User: The target is a tetratricopeptide repeat protein from Acaryochloris, and the binder is a 66-residue minibinder.
Target sequence: MFSSRPTQWILSTTFLVSSLALVGCQSIQARPNSDSSQTNPAAILQPGKNQSQDYLMTGIQKAFTEDYVGAIEAYDLAIQLTTSNSEVYYNRGVAYFSIGQTDNAIKDFNRAIELTPTMAEAYGNRGTIRLLMNDRQGALSDFQTAAQLFDAQEDHTSANMMRGLIEQNKTQPL
Starting binder sequence: MKKKKYELYFWNPKEAVDFVKEQIREELEELGVDDDEDVEIVEEEDEGLRPGQALIKVIYEVEEEE

Here is the predicted structure of the unmutated complex.
Amino acid sequence: MFSSRPTQWILSTTFLVSSLALVGCQSIQARPNSDSSQTNPAAILQPGKNQSQDYLMTGIQKAFTEDYVGAIEAYDLAIQLTTSNSEVYYNRGVAYFSIGQTDNAIKDFNRAIELTPTMAEAYGNRGTIRLLMNDRQGALSDFQTAAQLFDAQEDHTSANMMRGLIEQNKTQPL
Amino acid sequence: MKKKKYELYFWNPKEAVDFVKEQIREELEELGVDDDEDVEIVEEEDEGLRPGQALIKVIYEVEEEE
């Protein structure tokens, strides 16, 4: 009946995200709903990066419609145009995890971290996945790094969550 | 018989929340935490979240013998 997991709320968040896409795409005026290559001044300055950003947005939109295979294909195209956008790898890592491809998710979080070593969320996510895969020492190392990065970014709430995970898992993790 | 609580966290774009929740539940089930009453998965508020992101908090319980 629901053999694929079509998340109906993805459609509703897709329609609500037009202003979030502006914020999530930094301060660059990403187009919410059109051929956007001609109207974004920052996009004009970096033509190859502009096209890669369009594929990133396509992938996000396909994830909104529960087409994670299509989302991953769009992220793949973004990567073929530029390999330096850590946000593309981060989003593809989440998509891979969402469809149960945990090894590929870790590889993509690794790449996001390599490109942006201060992306605290990528360490936190990799640590959680490592814990679920019974790699306790790798998870603890990631939580430690995430805590330091969250503190440096003044997200002390997330830093405290990471420290709590470190304490929880010092002796007897799941 | 005693239940002990554990936590996990995951950051994701808001559009992925339901799928991430489902995948985490499947991972916990493979680890033997398969009673729905023993798993709570919620979206957590955090003022430090980047725009467009969500934070998933997972609380799960494991029975331990004394």
How does the starting design sit?

Model: Its first strand, residues 6 to 13, and the helix after it lie across the target's helices. Binder Leu8, Tyr9, Phe10 and Trp11 pack on a largely greasy surface that includes target Val94, Phe97, Leu131, Leu132 and Met162. Along the helix, binder Phe19, Gln23, Ile24 and Glu27 continue the contact. A loop near binder Asp46 approaches target Asp155, and binder Arg50 forms salt bridges with target Glu87 and Glu121. All the structures and binding outcomes we discuss are computed; none has been measured.

User: Take the helix first. What about glutamate 27 to leucine? Binder Glu27 packs on target Phe97 and Leu132.

Model: This candidate is a poorer predicted binder, so the starting design remains the parent. Leu27 still packs on both residues, so its contacts don't explain the drop. Elsewhere, binder Asn12 loses target Val94 and Asp46 loses Thr157.

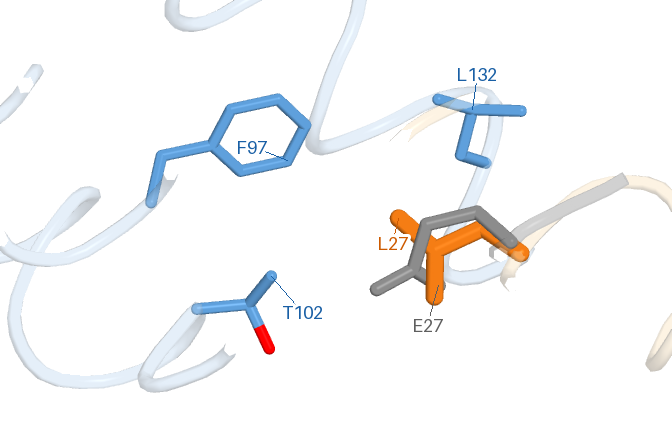
Glutamate 27 (gray) to leucine (orange), with target Phe97, Thr102 and Leu132 in blue. Only one of the repeated predictions is pictured each time, with dashes for its possible hydrogen bonds; the description keeps to bonds found in a majority of the models.

User: Next, a pair: proline 13 to alanine and valine 20 to methionine. Pro13, at the end of the strand, packs on target Val94. What does Val20 touch?

Model: Val20, on the helix, lies lightly against target Val94, Phe97 and Ser98. With both edits, predicted affinity is far lower, and the parent stays. The model gives no reliable placement for the new residues. Changes in side-chain size may disturb the fit, but the pair can't show which edit matters.

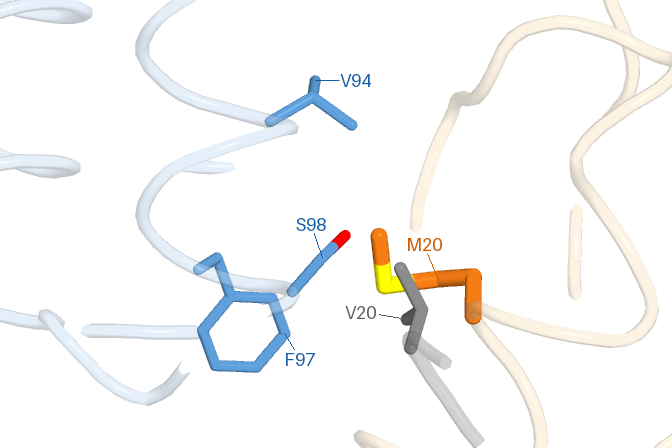
Valine 20 to methionine, near target Val94, Phe97 and Ser98.

User: And leucine 8 to phenylalanine with proline 13 to valine? Leu8 sits mid-strand against target Thr128, Leu131 and Leu132, and Pro13 is again on Val94.

Model: The prediction falls steeply, and the parent is unchanged. No trustworthy pose comes back, so the new contacts can't be read. Phenylalanine may be too large for leucine's place, though the valine edit could equally be responsible.

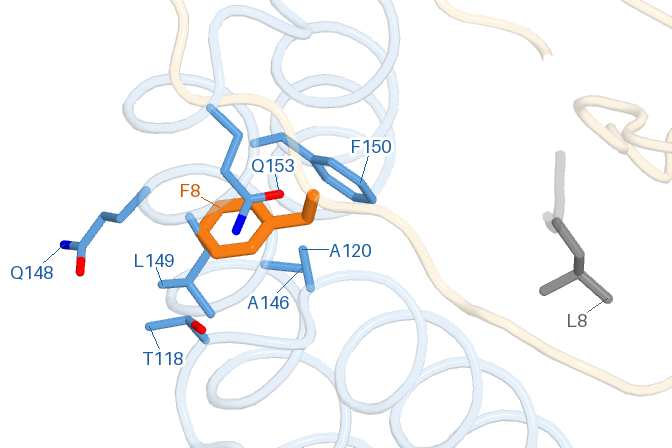
Leucine 8 to phenylalanine, laid onto the earlier design's pose, with target residues including Leu149 and Phe150.

User: Consider tyrosine 9 to leucine plus arginine 50 to phenylalanine. Tyr9 packs on target Met161, Met162 and Leu165, while its backbone hydrogen-bonds to Thr128. Arg50, in a loop, holds the salt bridges to Glu87 and Glu121.

Model: Together they make a much poorer predicted binder, so neither is kept. Leu9 retains all of Tyr9's listed contacts. Phe50 packs on target Glu87 and Tyr90, but it has no charge to pair with the acids. That loss may contribute, although the leucine edit isn't separated from it.

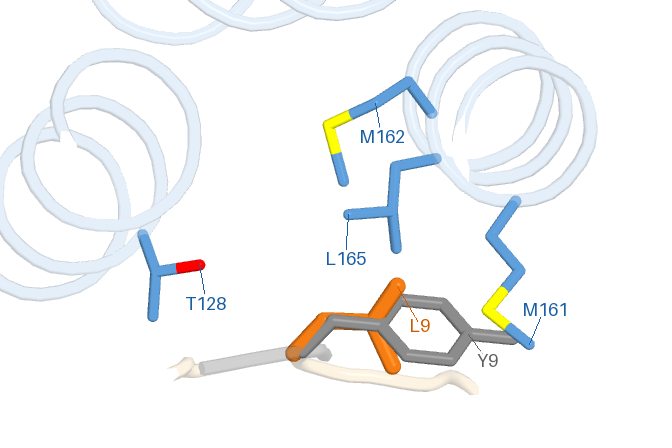
Tyrosine 9 to leucine, near target Thr128, Met161, Met162 and Leu165.

User: What about glycine 48 to proline? Gly48 is in the loop and only grazes target Asp155.

Model: Predicted affinity drops sharply, and the parent stands. Pro48 has no lasting contact with the target, and the whole pose shifts. Binder Asp46 loses its packing on target Thr157, while Leu49 gains packing on Asp155. Proline's rigidity may not suit this loop.

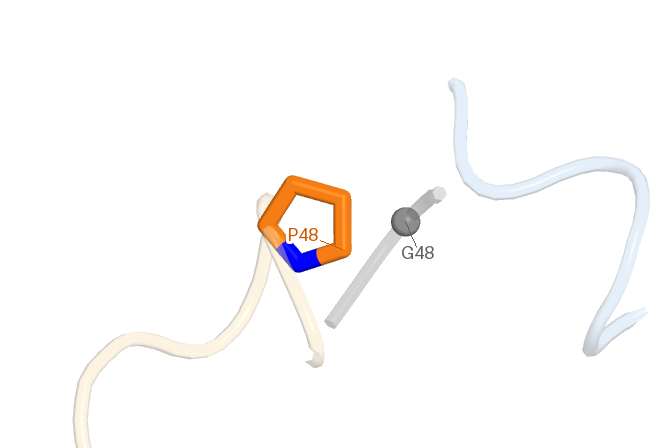
Glycine 48 to proline, with the old binder laid onto the new pose and no target residue close enough to draw.

User: Back on the helix, aspartate 18 to lysine. Does Asp18 touch anything?

Model: Nothing steadily. The lysine candidate is a better predicted binder and becomes the parent. Lys18 forms a salt bridge with target Glu66; a positive charge likely suits that acidic neighbor better than aspartate's negative one.

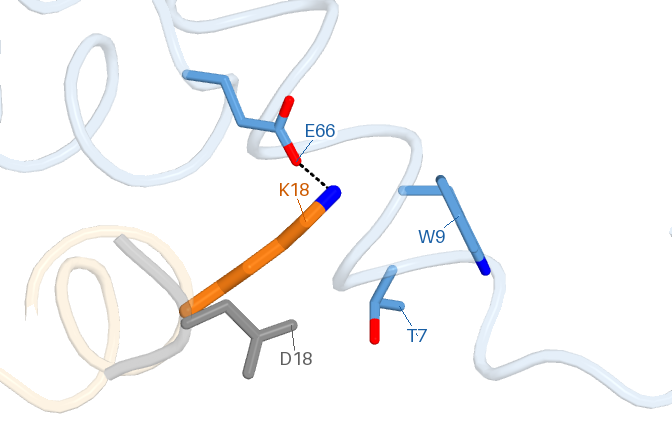
Aspartate 18 to lysine, near target Thr7, Trp9 and Glu66.

User: With Lys18 in place, try leucine 28 to lysine and glutamate 66 to aspartate. That's the binder's own Glu66, at its tail, with no steady target contact. Leu28, on the helix, just reaches target Leu132.

Model: The pair is predicted to bind far less well, so the Lys18 design remains the parent. Neither new residue can be placed with confidence. A charged lysine may fit poorly beside greasy Leu132, but the edits were not tested apart.

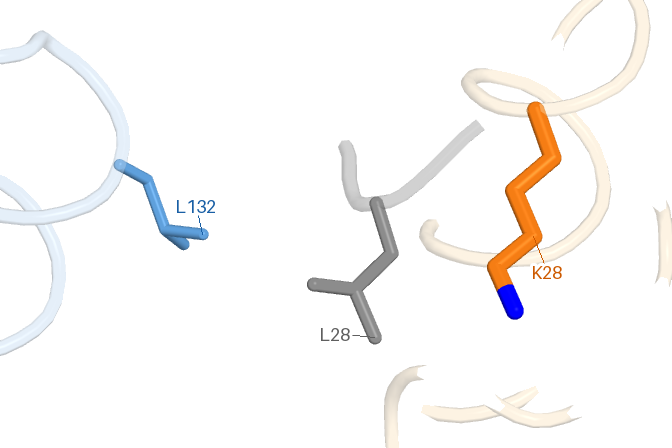
Leucine 28 to lysine, laid onto the earlier design's pose, near target Leu132.

User: Now lysine 18 to arginine, which keeps the positive charge facing target Glu66, together with glutamate 27 to aspartate. Glu27 still packs on Phe97 and Leu132.

Model: It is a poorer predicted binder, and the parent holds. Arg18 keeps the salt bridge. Asp27 keeps Leu132 but loses Phe97, perhaps because its side chain is shorter. That loss may matter, though the arginine edit can't be ruled out.

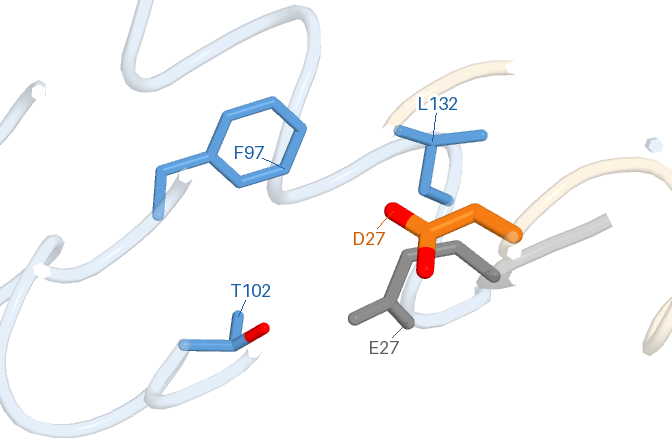
Glutamate 27 to aspartate, near target Phe97, Thr102 and Leu132.

User: Does glutamate 27 to leucine behave differently now that Lys18 is present? The old contacts are the same two, Phe97 and Leu132.

Model: No: predicted affinity is again lower, and the edit is not adopted. This time Leu27 packs on Phe97 but not on Leu132. Since leucine also did worse when it kept both contacts, that loss alone doesn't account for the result.

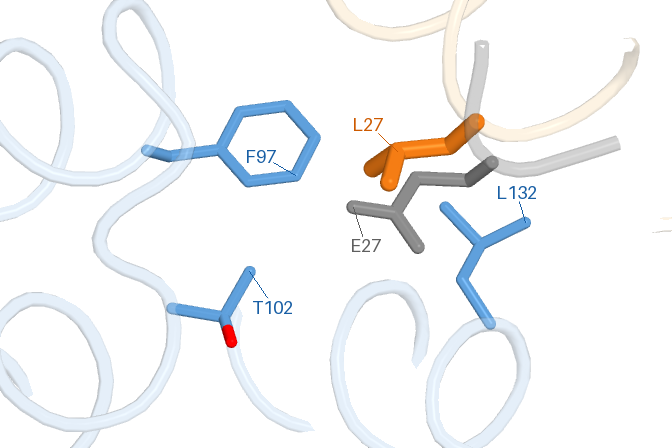
Glutamate 27 to leucine in the Lys18 design, near target Phe97, Thr102 and Leu132.

User: Two helix edits, then: glutamine 23 to valine and glutamate 27 to arginine. Gln23 packs on target Phe97, Ser98 and Gly100; Glu27 is as before.

Model: The result is a far poorer predicted binder, leaving the parent in place. Val23 keeps all three contacts. Arg27 hydrogen-bonds to Thr102 and to the backbone of Gly100, and still packs on Leu132, but not on Phe97. These contacts don't explain so large a fall, and the two edits remain entangled.

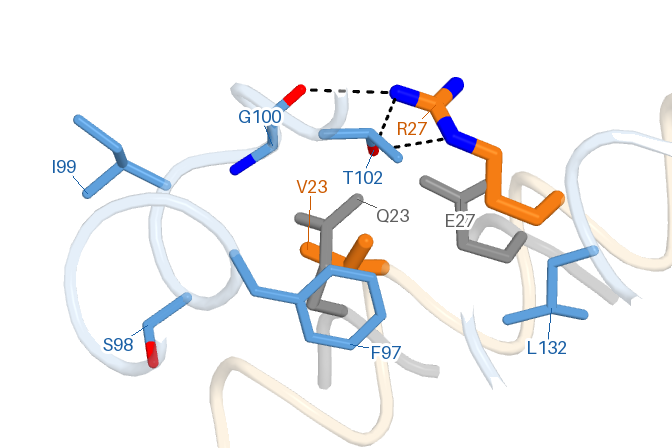
Glutamine 23 to valine and glutamate 27 to arginine, near target Phe97, Gly100, Thr102 and Leu132.

User: How about isoleucine 24 to glutamate? Ile24 packs on target Phe97 from the helix.

Model: Predicted affinity is far lower, and Ile24 stays. The new side chain has no dependable placement. A likely reason is that a charged group is a poor substitute for a greasy one against Phe97.

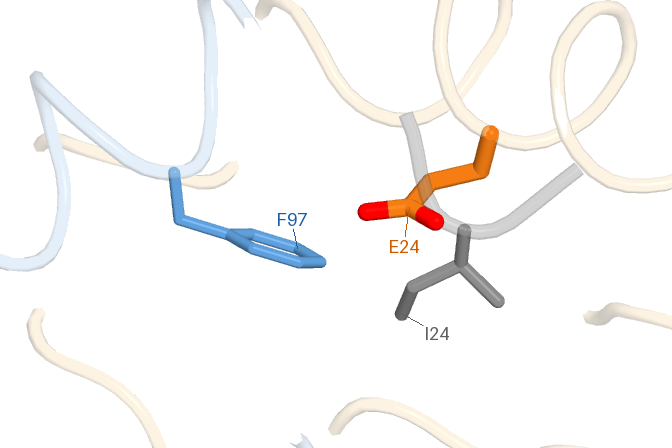
Isoleucine 24 to glutamate, laid onto the earlier design's pose, near target Phe97.

User: And valine 20 to glutamine, by itself? Val20 lightly meets target Val94, Phe97 and Ser98.

Model: This single edit also gives a much poorer predicted binder, so the parent keeps valine. Its contacts can't be read with confidence. Glutamine is larger and more polar than valine, and either property may count against it here.

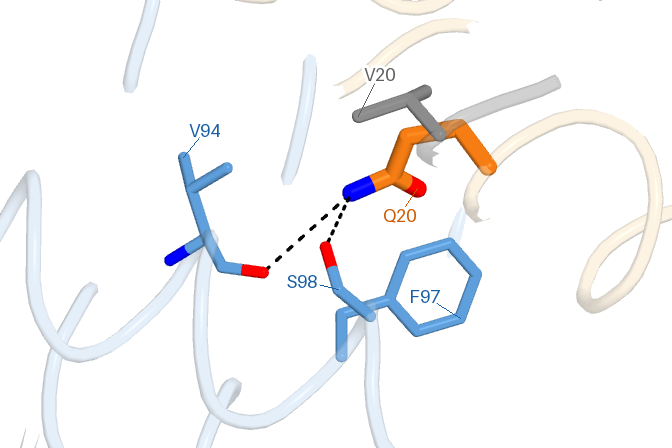
Valine 20 to glutamine, near target Val94, Phe97 and Ser98.

User: Let me return to the strand with tyrosine 9 to histidine. Tyr9 packs on Met161, Met162 and Leu165, with its backbone bonded to Thr128.

Model: Predicted affinity is about the same, so the parent keeps tyrosine. His9 preserves every one of those contacts, perhaps because it too is a flat aromatic ring. Nearby, binder Trp11 gains a hydrogen bond to target Ser158, while Leu31 loses Leu132.

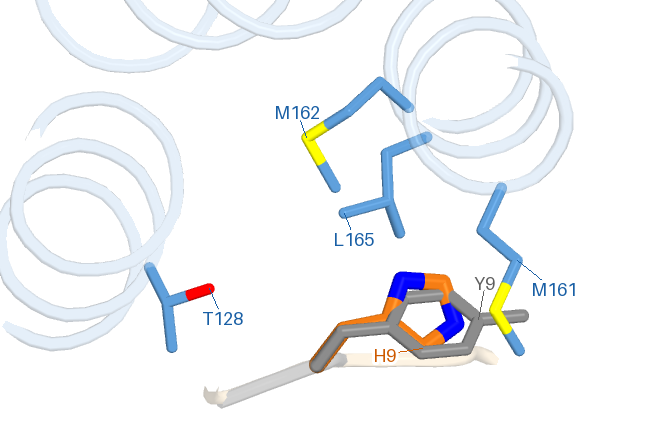
Tyrosine 9 to histidine, near target Thr128, Met161, Met162 and Leu165.

User: Now tryptophan 11 to asparagine with glutamate 27 to valine. Trp11 packs on target Glu121, Gly124, Phe150 and Met162, and its backbone bonds to Tyr90 and Asn125. Glu27 packs on Phe97 and Leu132.

Model: The pair is predicted to bind far more weakly, and the parent is retained. The pose is too uncertain to read. Asparagine is much smaller than tryptophan and would probably leave much of that broad contact unfilled, but the valine edit may share the blame.

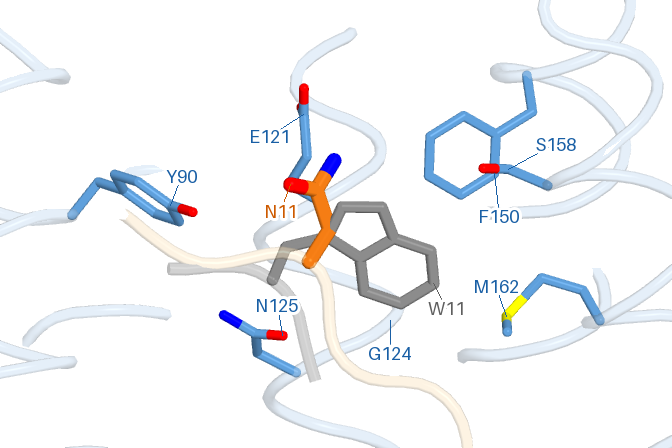
Tryptophan 11 to asparagine, laid onto the earlier design's pose, with target residues including Tyr90, Glu121, Phe150 and Met162.

User: Alanine 16 to isoleucine? Ala16 is near the start of the helix and lightly meets target Tyr68, Val94 and Ser98.

Model: It is a far poorer predicted binder, so alanine remains. Ile16 packs on target Ala63 and Val94, yet binder Asn12 and Pro13 both lose Val94, and Phe10 loses Phe109. The added bulk probably pushes neighboring contacts aside.

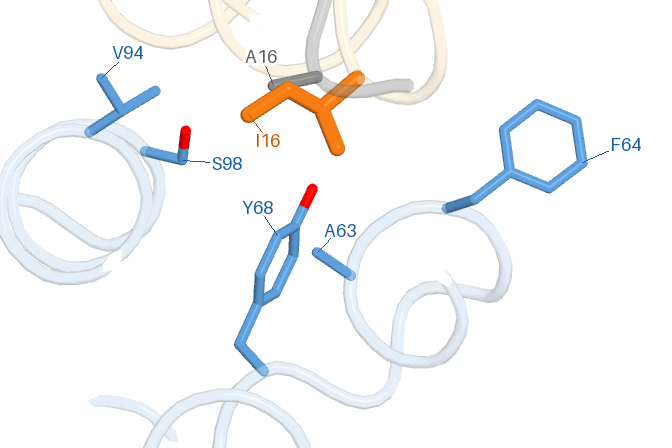
Alanine 16 to isoleucine, near target Ala63, Phe64, Tyr68 and Val94.

User: Tyrosine 9 to leucine again, now with lysine 18 to histidine. Tyr9 has its usual contacts, and Lys18 has the salt bridge to target Glu66.

Model: Predicted affinity falls a long way, and both edits are dropped. Leu9 keeps Tyr9's contacts, but His18 has no steady one. Losing the salt bridge may hurt, though losing the aromatic ring at 9 could as well.

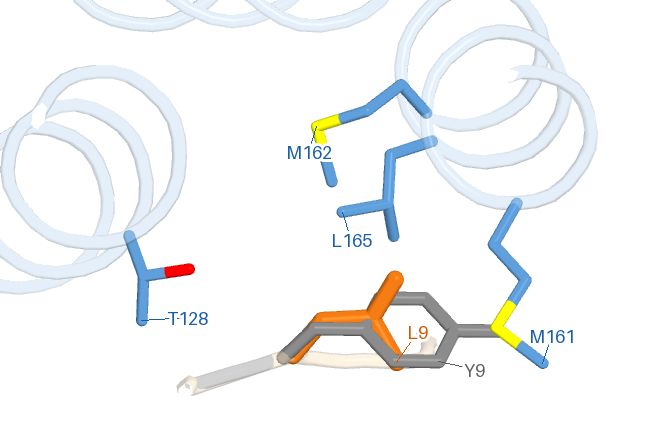
Tyrosine 9 to leucine in the Lys18 design, near target Thr128, Met161, Met162 and Leu165.

User: Then phenylalanine 19 to alanine. Phe19, on the helix, packs on target Glu66 and Tyr68.

Model: The alanine candidate is a better predicted binder and becomes the parent, alongside Lys18. Ala19 still packs on Tyr68 but no longer on Glu66, and binder Leu31 loses Leu132. Perhaps a large greasy ring gains little beside a charged glutamate.

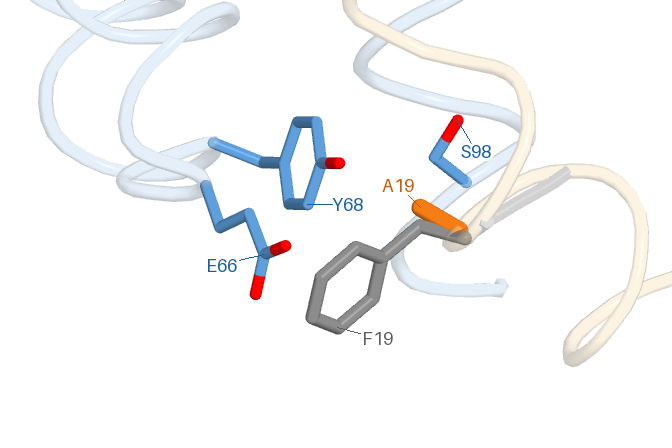
Phenylalanine 19 to alanine, near target Glu66, Tyr68 and Ser98.

User: In that design, glutamine 23 to asparagine? Gln23 packs on Phe97, Ser98 and Gly100.

Model: Asparagine makes a poorer predicted binder, so the parent is unchanged. Asn23 hydrogen-bonds to the backbone of Phe97 and packs on Ser98, but loses Gly100; Glu27 also loses Phe97. The shorter side chain may simply reach less of the surface.

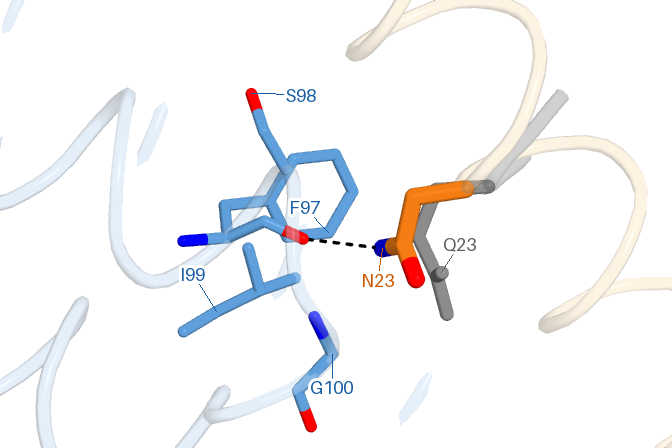
Glutamine 23 to asparagine, near target Phe97, Ser98, Ile99 and Gly100.

User: In the loop, aspartate 46 to asparagine plus glycine 48 to lysine. Asp46 packs on target Thr157 and hydrogen-bonds to Ser158, but sits near the like charge of Asp155. Gly48 just grazes Asp155.

Model: Predicted affinity is higher, and both edits join the parent. Asn46 hydrogen-bonds to Asp155 and Ser158, while Lys48 packs on Glu154 and Asp155. Replacing a negative charge and adding a positive one probably suits this acidic patch, but the edits' shares can't be separated.

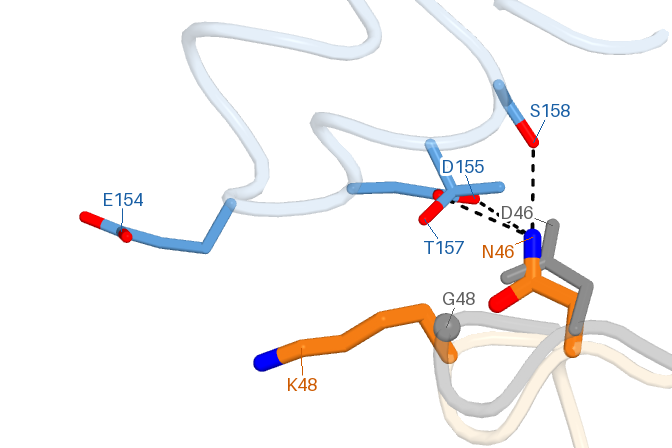
Aspartate 46 to asparagine and glycine 48 to lysine, near target Glu154, Asp155, Thr157 and Ser158.

User: Which design is best overall, and what does this target want from a binder?

Model: The best is this last parent, carrying Lys18, Ala19, Asn46 and Lys48. It is a far better predicted binder than the starting design.
Final binder sequence: MKKKKYELYFWNPKEAVKAVKEQIREELEELGVDDDEDVEIVEEENEKLRPGQALIKVIYEVEEEE

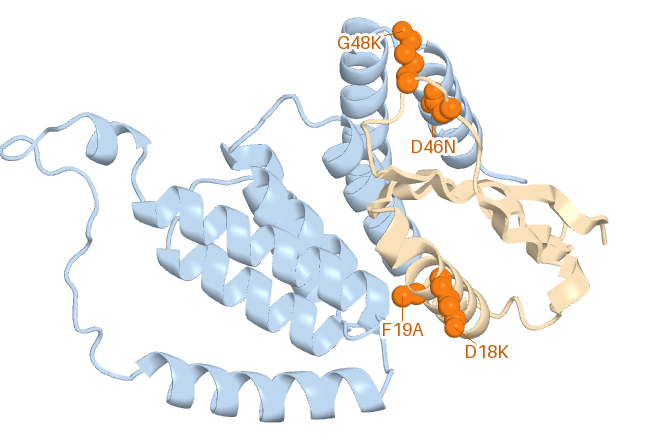
The whole final complex, with the target in pale blue, the binder in pale orange and the changed side chains as orange spheres.

User: So what general lessons do the predictions support?

Model: They favor a strand that keeps Leu8, Phe10 and Trp11 on the target's greasy surface, with an aromatic residue at 9. Histidine matches tyrosine there, while leucine appears only in much poorer pairs. Edits to Leu8, Trp11 and Pro13 also come only in pairs, so their individual importance is less certain.

On the helix, the predictions favor small Ala16 and Ala19, compact greasy Val20, and Ile24 against target Phe97. They disfavor bulk at 16 and a charge at 24. Gln23 does better than the shorter asparagine, and Glu27 better than leucine, although the contacts don't explain the latter.

Charge matters at the edges. Lysine at 18 suits target Glu66, and the pair Asn46 and Lys48 suits the acidic patch at Glu154 and Asp155. Arg50 pairs with target Glu121, though its replacement was tested only alongside another edit. Best avoided, on these predictions, are negative charges facing those acids and proline at 48.